User: A tyrosine sits on a helix of my target, an archaeal plasmid stabilization system protein, amid hydrophobic side chains and next to a strand. How does my nanobody meet this site?

Target: MSYTVIVLPKAEKHLIKLDQRAFDKIYEHIEELRNNPYNPRPNADIKKLRGFKSPPMYRLRIGKQRLEYFVDESDKTIYIADAFMRSGESDYR

Starting nanobody: DVQLVESGGGLVQPGGSLRLSCAASGFNVNYFGMGWFRQAPGKEREFIGTISRKDGTTWYAVSEKGRFTISRDNSKNTLYLQMNSLRPEDTAVYYCAREKLSIDKEPTYYWGQGTLVTVSS

Predicted structure:
Amino acid sequence: MSYTVIVLPKAEKHLIKLDQRAFDKIYEHIEELRNNPYNPRPNADIKKLRGFKSPPMYRLRIGKQRLEYFVDESDKTIYIADAFMRSGESDYR
Amino acid sequence: DVQLVESGGGLVQPGGSLRLSCAASGFNVNYFGMGWFRQAPGKEREFIGTISRKDGTTWYAVSEKGRFTISRDNSKNTLYLQMNSLRPEDTAVYYCAREKLSIDKEPTYYWGQGTLVTVSS
């Protein structure tokens, strides 16, 4: 059973400004994330972020792009809360 | 600054044709599923059809029976609704809609302001 994905406004604002190739790649990875938002795998580069407990936060890496999300298991929903491009080694989240 | 602005509505005789436009700003129309809806006075908003973001495949409500055609022009960032063989029951406010960037069981939309189409009997 697949998760619903909701992209929150902050994340959407970033994503809709991407060029078509980057946007399509993000969309494909979000589709794959729906199958399992927790387990890292070749087409889903997932990391649980430290310091977040209510709720736990995760990061999906797609090339230079990062999506940060949390999961509400009561609704089987993934909330993509932020999106940004890697700013180099200073981005430890 | 996501905006959808419909235009091209007006008064038309039964049997006539009309082409509605939906100018989009703040996003690229080919990135999202797009659609048309309408609302007649005293009725609920009615689905007309959609065009997919990927390959531009169109899907129409059965009630339209081939009278309406959805298309888009990516260079003008504009969605169109071509309406032919218009009837008085087509009188409604027509809305352009963009799917939200969400993947769920029931799509939700950003709506335009609407454009009025009146088909005189």

Advisor: None of these binders has been made or assayed, so all structures and binding effects are predictions. Numbering runs sequentially along each chain, without an antibody scheme.

That tyrosine is the target's Tyr27, contacted by the binder's Arg53 in CDR2 and Leu101 and Ile103 in CDR3. CDR1 lies against the target's Ile16, Gln20 and Phe23.

User: Which way does R53W shift affinity for the target?

Advisor: Downward; predicted affinity drops. The binder's Arg53 forms a salt bridge with the target's Asp24 and rests against its Tyr27. Tryptophan cannot supply that charge, a plausible cause, though the variant has no reliable pose.

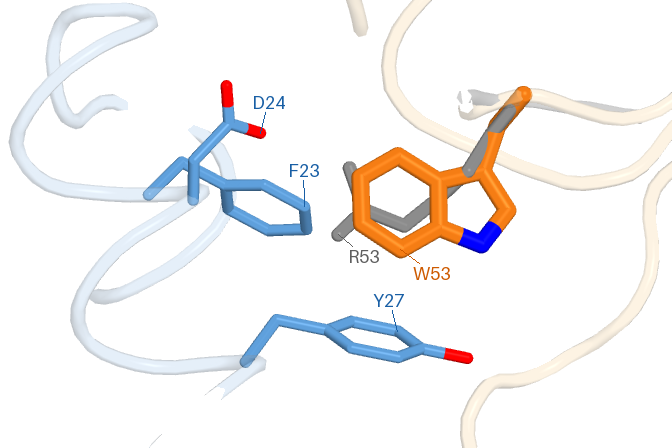
R53W is laid onto the earlier pose beside target Phe23, Asp24 and Tyr27, with the old side chain gray, the new one orange and target residues blue. Here and below, any dashes link polar atoms that lie close in one sampled model; a bond that most other predictions lack is treated as absent in the text.

User: Does R53L weaken or strengthen the binder's grip?

Advisor: It is predicted to weaken it. Leucine might mimic the hydrocarbon stem of arginine, but it lacks the charged tip that pairs with target Asp24. Where it would sit is uncertain.

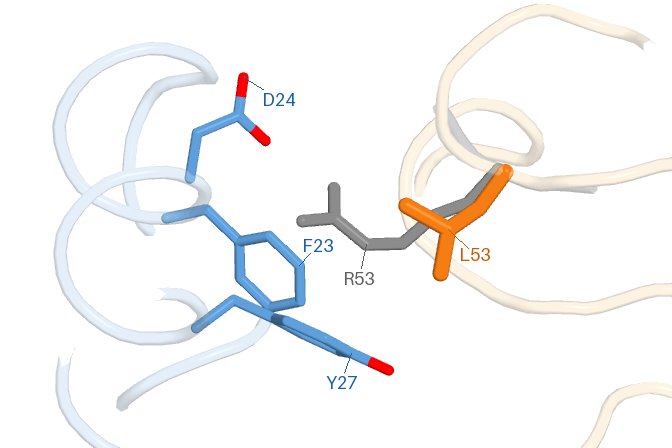
R53L is overlaid on the earlier pose near target Phe23, Asp24 and Tyr27.

User: Does R53Y strengthen or weaken the complex?

Advisor: It weakens the modelled complex. Tyrosine could in principle stack on target Tyr27, but no dependable arrangement emerges, and a neutral hydroxyl is probably a poor substitute for the salt bridge.

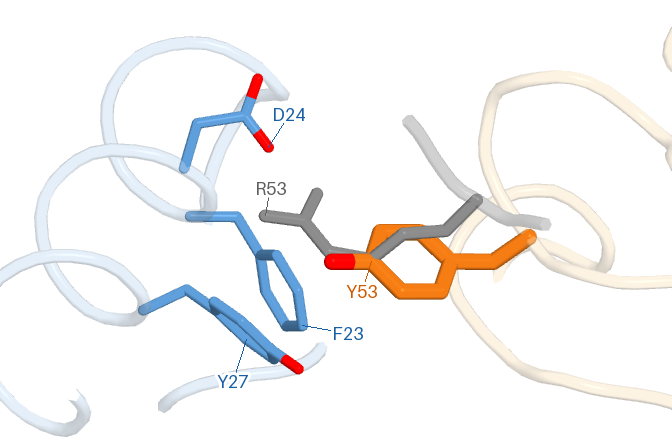
R53Y is shown with target Phe23, Asp24 and Tyr27.

User: Predict how F32W, in CDR1, moves affinity.

Advisor: Affinity is expected to fall. The binder's Phe32 leans on target Ile16. The larger indole may fit that space badly, although the variant is too uncertainly placed to show a clash.

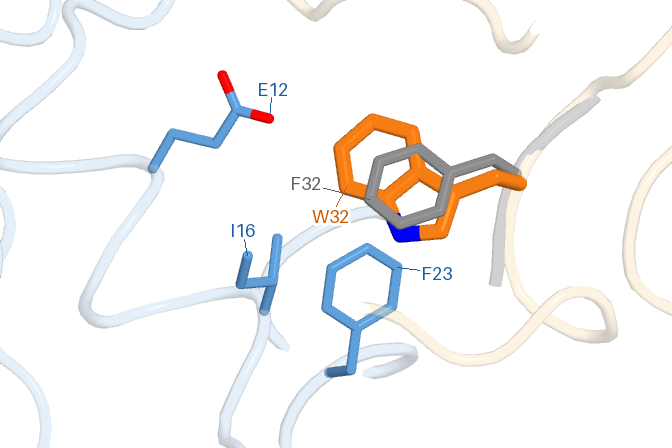
F32W is superimposed on the earlier pose by target Glu12, Ile16 and Phe23.

User: What does N30Q/R53T do to the grip?

Advisor: The predicted grip loosens. The binder's Asn30 hydrogen-bonds to target Gln20, and glutamine lengthens that side chain, while threonine removes the charge facing target Asp24. With two mutations and no trustworthy pose, the cost cannot be divided between them.

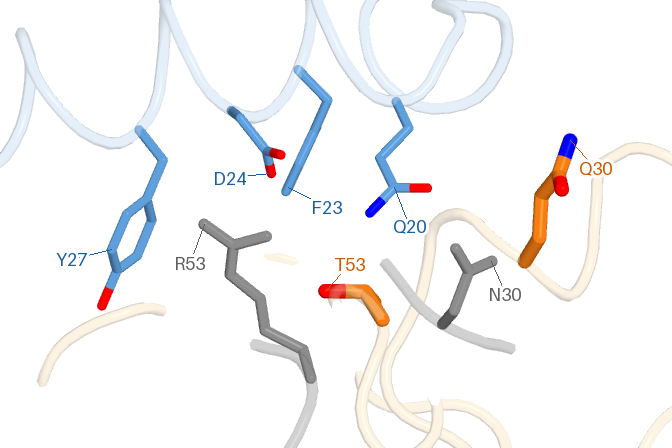
N30Q/R53T is shown with target Gln20, Phe23, Asp24 and Tyr27.

User: Is the complex stronger or weaker with N28P/S102I?

Advisor: It is computed to be stronger, and this replaces the starting sequence as the working design. In CDR3, Ser102 only skims the target's strand, whereas Ile102 packs against that strand's Ile6. In CDR1, Asn28 has no steady contact, and Pro28 just grazes target Ile16.

Elsewhere, binder Tyr31 gains contact with target Ile16 and binder Asp104 gains a hydrogen bond to target Thr4, while binder Leu101 loses target Phe23. Hydrophobic, strand-favoring isoleucine is an attractive explanation, but proline may also stiffen CDR1, and this design does not separate them.

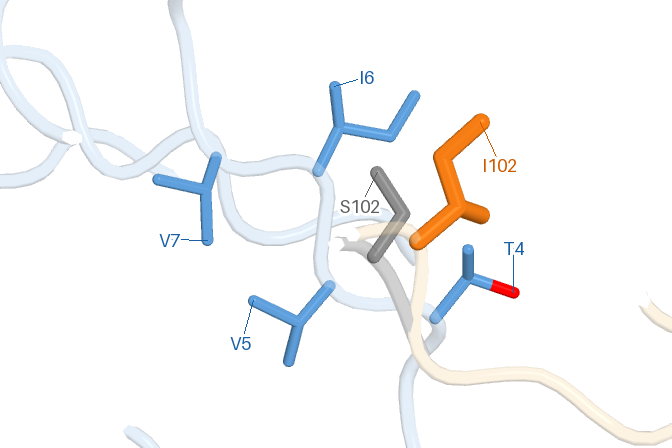
S102I is shown along target Thr4, Val5, Ile6 and Val7.

User: In which direction does R53H take affinity from there?

Advisor: Sharply downward, by prediction. The binder's His53 still touches target Tyr27, but the salt bridge to target Asp24 is gone, and binder Leu101 loses its own contact with that tyrosine. Histidine is shorter and mostly neutral, which suggests that packing alone is insufficient here.

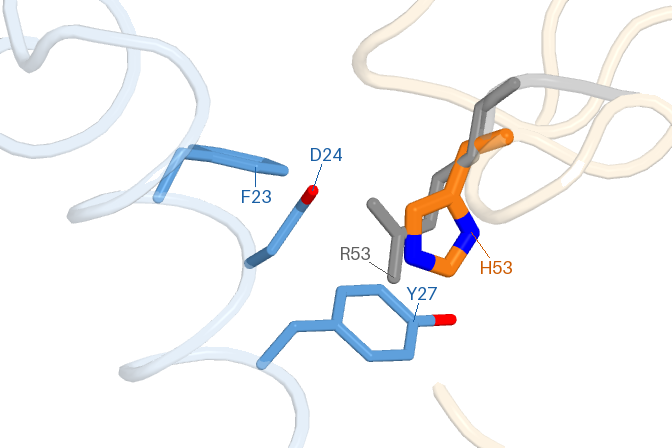
R53H is shown beside target Phe23, Asp24 and Tyr27.

User: Does L101R/I102D tighten or loosen the grip?

Advisor: It is expected to loosen it greatly. The binder's Leu101 makes a backbone hydrogen bond with target Val7 and packs against the target's Val7, Glu12 and Tyr27, while binder Ile102 covers target Ile6. The variant finds no convincing pose, probably because two charges now face largely nonpolar surfaces.

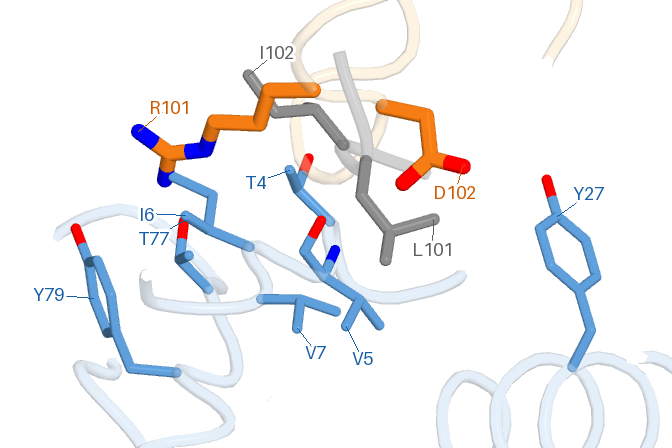
L101R/I102D is laid onto the earlier pose near target residues including Val5, Ile6, Val7 and Tyr27.

User: Does Y31T strengthen or weaken the complex?

Advisor: It weakens the predicted complex severely. The binder's Tyr31 nestles among the target's Ile16, Leu18, Gln20 and Phe23, hydrogen-bonding to the backbone of that leucine and glutamine. Threonine keeps a hydroxyl but presumably lacks the reach and ring surface for both jobs; its contacts cannot be assigned.

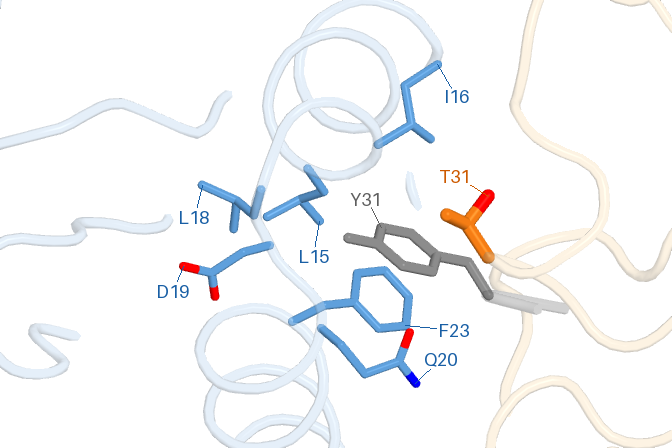
Y31T is shown with target Leu15, Ile16, Leu18, Asp19, Gln20 and Phe23.

User: Where does affinity go with G26W/Y31I?

Advisor: Computed affinity falls steeply, and the binding geometry is unresolved. The binder's Gly26 only brushes target Ile16, and tryptophan adds considerable bulk there. Isoleucine at binder position 31 is hydrophobic but has neither ring nor hydroxyl. Losing the tyrosine could suffice, as Y31T suggests, though G26W may contribute.

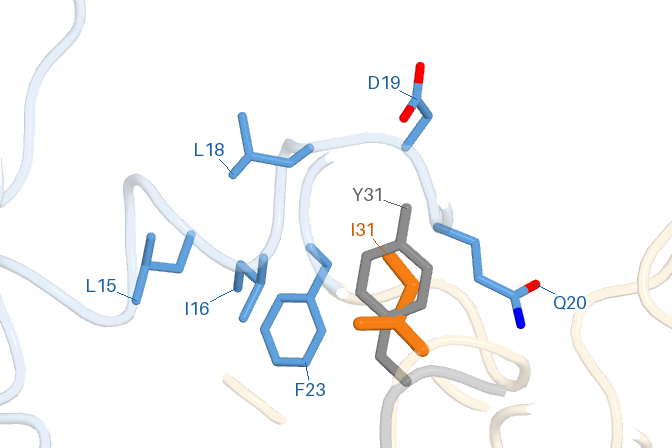
Y31I is shown among target Leu15, Ile16, Leu18, Asp19, Gln20 and Phe23.

User: How does the grip respond to N30Y/R53F?

Advisor: It is predicted to be much weaker. Aromatic rings replace the binder's hydrogen-bond partner for target Gln20 and its salt-bridge partner for target Asp24. Neither ring can be placed reliably. The result fits the other arginine replacements, but says little about N30Y alone.

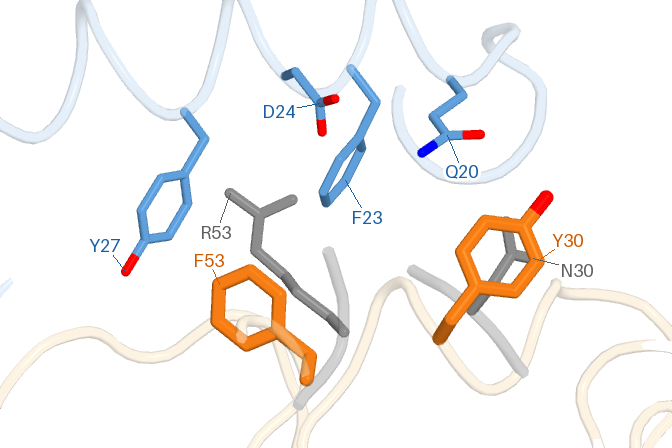
N30Y/R53F is shown with target Gln20, Phe23, Asp24 and Tyr27.

User: What happens to the complex with P28D?

Advisor: The modelled complex becomes far weaker, with no well-defined pose. The binder's Pro28 hardly touches target Ile16, so contacts do not explain this. Proline may help shape CDR1, or aspartate's charge may be unwelcome there.

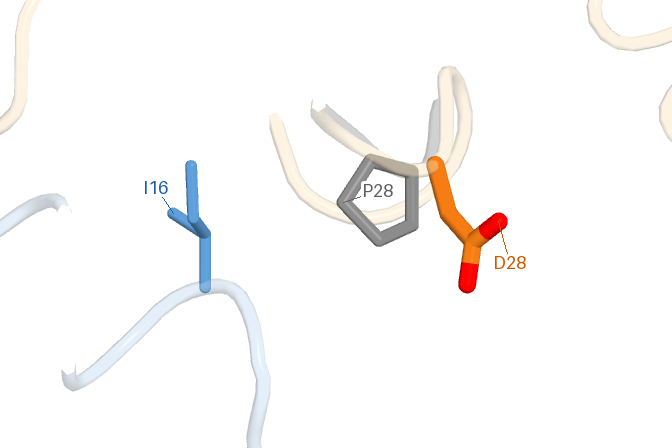
P28D is shown next to target Ile16.

User: Predict the direction in which L101F shifts affinity.

Advisor: Upward; predicted affinity rises greatly, and the mutation joins the working design. The binder's Phe101 keeps leucine's backbone hydrogen bond and its contacts with target Val7, Glu12 and Tyr27, then adds target Leu15, Phe23 and Ile30. The larger ring seems to fill a hydrophobic hollow between strand and helices.

Binder Tyr31 also gains a hydrogen bond to the backbone of target Asp19, and binder Phe32 and Ile103 pick up target Phe23 and Glu31, respectively.

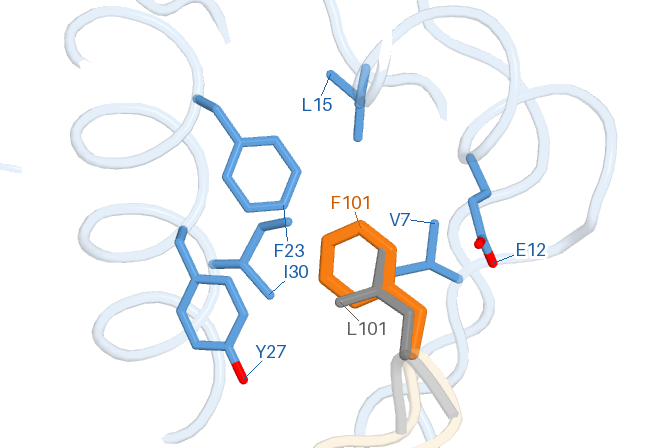
L101F is shown with target Val7, Glu12, Leu15, Phe23, Tyr27 and Ile30.

User: Does F101R weaken or strengthen the grip?

Advisor: It weakens the expected grip drastically. Target Glu12 is a possible partner for arginine, but the rest of the ring's neighbors are aliphatic or aromatic. Burying a charge among them is probably too costly, and no credible binding arrangement appears.

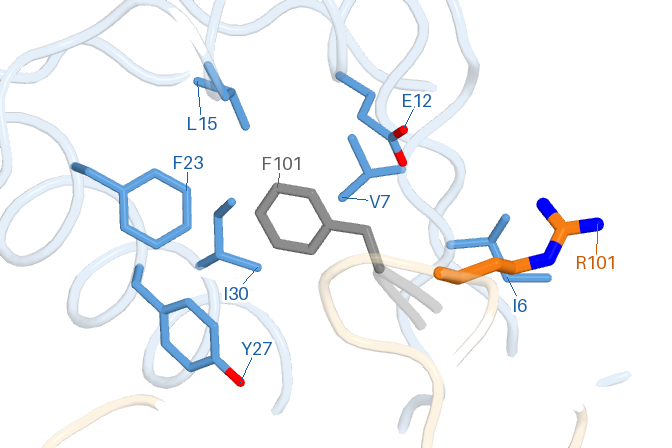
F101R is shown amid target residues including Val7, Glu12, Leu15, Phe23 and Tyr27.

User: Does D104G, in CDR3, strengthen or weaken the complex?

Advisor: It is predicted to strengthen it, so the working design takes this mutation too. The binder's Asp104 touches and hydrogen-bonds to target Thr4, while Gly104 scarcely reaches target Thr4 and Arg34. Binder Lys105 now settles against that threonine, and the contacts from binder Phe32 to target Phe23 and binder Ile103 to target Glu31 lapse. Contacts alone do not explain the gain; glycine may let the loop adopt an easier conformation.

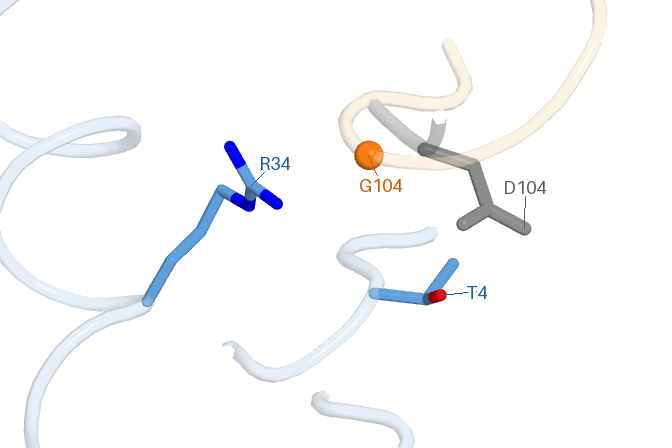
D104G is shown with target Thr4 and Arg34.

User: Which way does G26A/N30H move affinity?

Advisor: Neither way; computed affinity is about the same, and the working design stays as it is. Binder Ala26 grazes target Ile16 as glycine does. Binder His30 preserves asparagine's hydrogen bond to target Gln20 and adds some packing against it, without evident benefit.

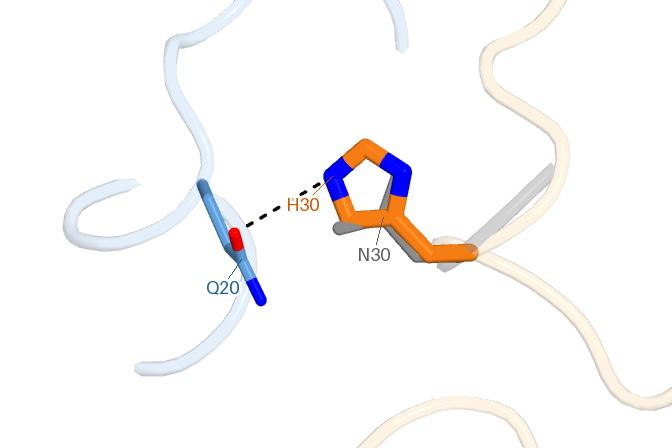
N30H is shown beside target Gln20.

User: Is the grip firmer or looser with F101L?

Advisor: Looser, according to the prediction. The binder's Leu101 retains the backbone hydrogen bond and contacts with target Val7, Glu12 and Tyr27, but gives up target Leu15 and Phe23. This supports the idea that the ring's extra reach matters, also with glycine at binder position 104.

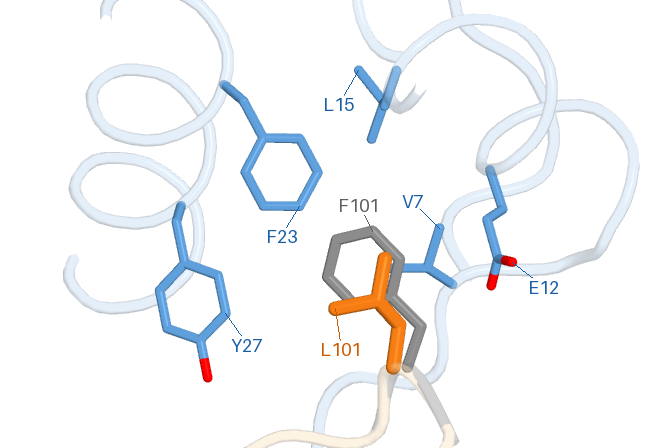
F101L is shown with target Val7, Glu12, Leu15, Phe23 and Tyr27.

User: Does G104R make the complex stronger or weaker?

Advisor: Weaker, as modelled. The binder's Arg104 lies against target Thr4, which glycine barely reaches, and binder Lys105 loses its contact there, although binder Phe32 regains target Phe23. Both aspartate and arginine trail glycine, so the difficulty may be having a sizable side chain, whichever its charge.

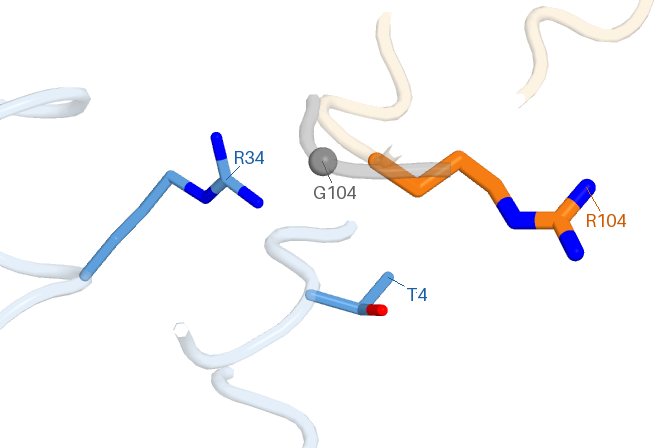
G104R is shown near target Thr4 and Arg34.

User: Which design comes out best overall?

Advisor: The one carrying N28P/L101F/S102I/D104G. It is predicted to bind far better than the starting nanobody, and its interface is modelled with confidence.

Its sequence: DVQLVESGGGLVQPGGSLRLSCAASGFPVNYFGMGWFRQAPGKEREFIGTISRKDGTTWYAVSEKGRFTISRDNSKNTLYLQMNSLRPEDTAVYYCAREKFIIGKEPTYYWGQGTLVTVSS

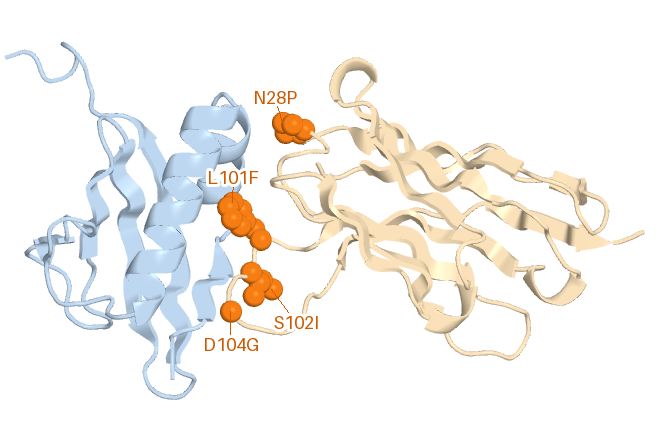
The whole final complex is shown with the target pale blue, the binder pale orange and side chains that differ from the start as orange spheres.

User: What does this target want from a binder?

Advisor: The predictions favor a hydrophobic CDR3 segment paired with the target's strand. Binder Phe101 and Ile103 make backbone hydrogen bonds to target Val7 and Val5, respectively. The ring reaches target Leu15, Phe23 and Tyr27, while binder Ile103 meets target Tyr27 and Ile30, and binder Ile102 covers target Ile6. Glycine is preferred at binder position 104. Proline at binder position 28 does better than aspartate, though its share of the gain made with S102I is unknown.

Around that core, they favor binder Tyr31, offering a ring and a hydroxyl to the target's Leu18 to Gln20 stretch, and binder Arg53 opposite target Asp24. Binder Arg98 forms another salt bridge, with target Glu12, but no variant probes it. A hydrogen-bonding side chain such as asparagine or histidine appears to suit binder position 30.

They argue against putting charges into the binder's 101 and 102 pair, shrinking its Tyr31, enlarging its Phe32 to tryptophan, or trading its Arg53 for a neutral side chain.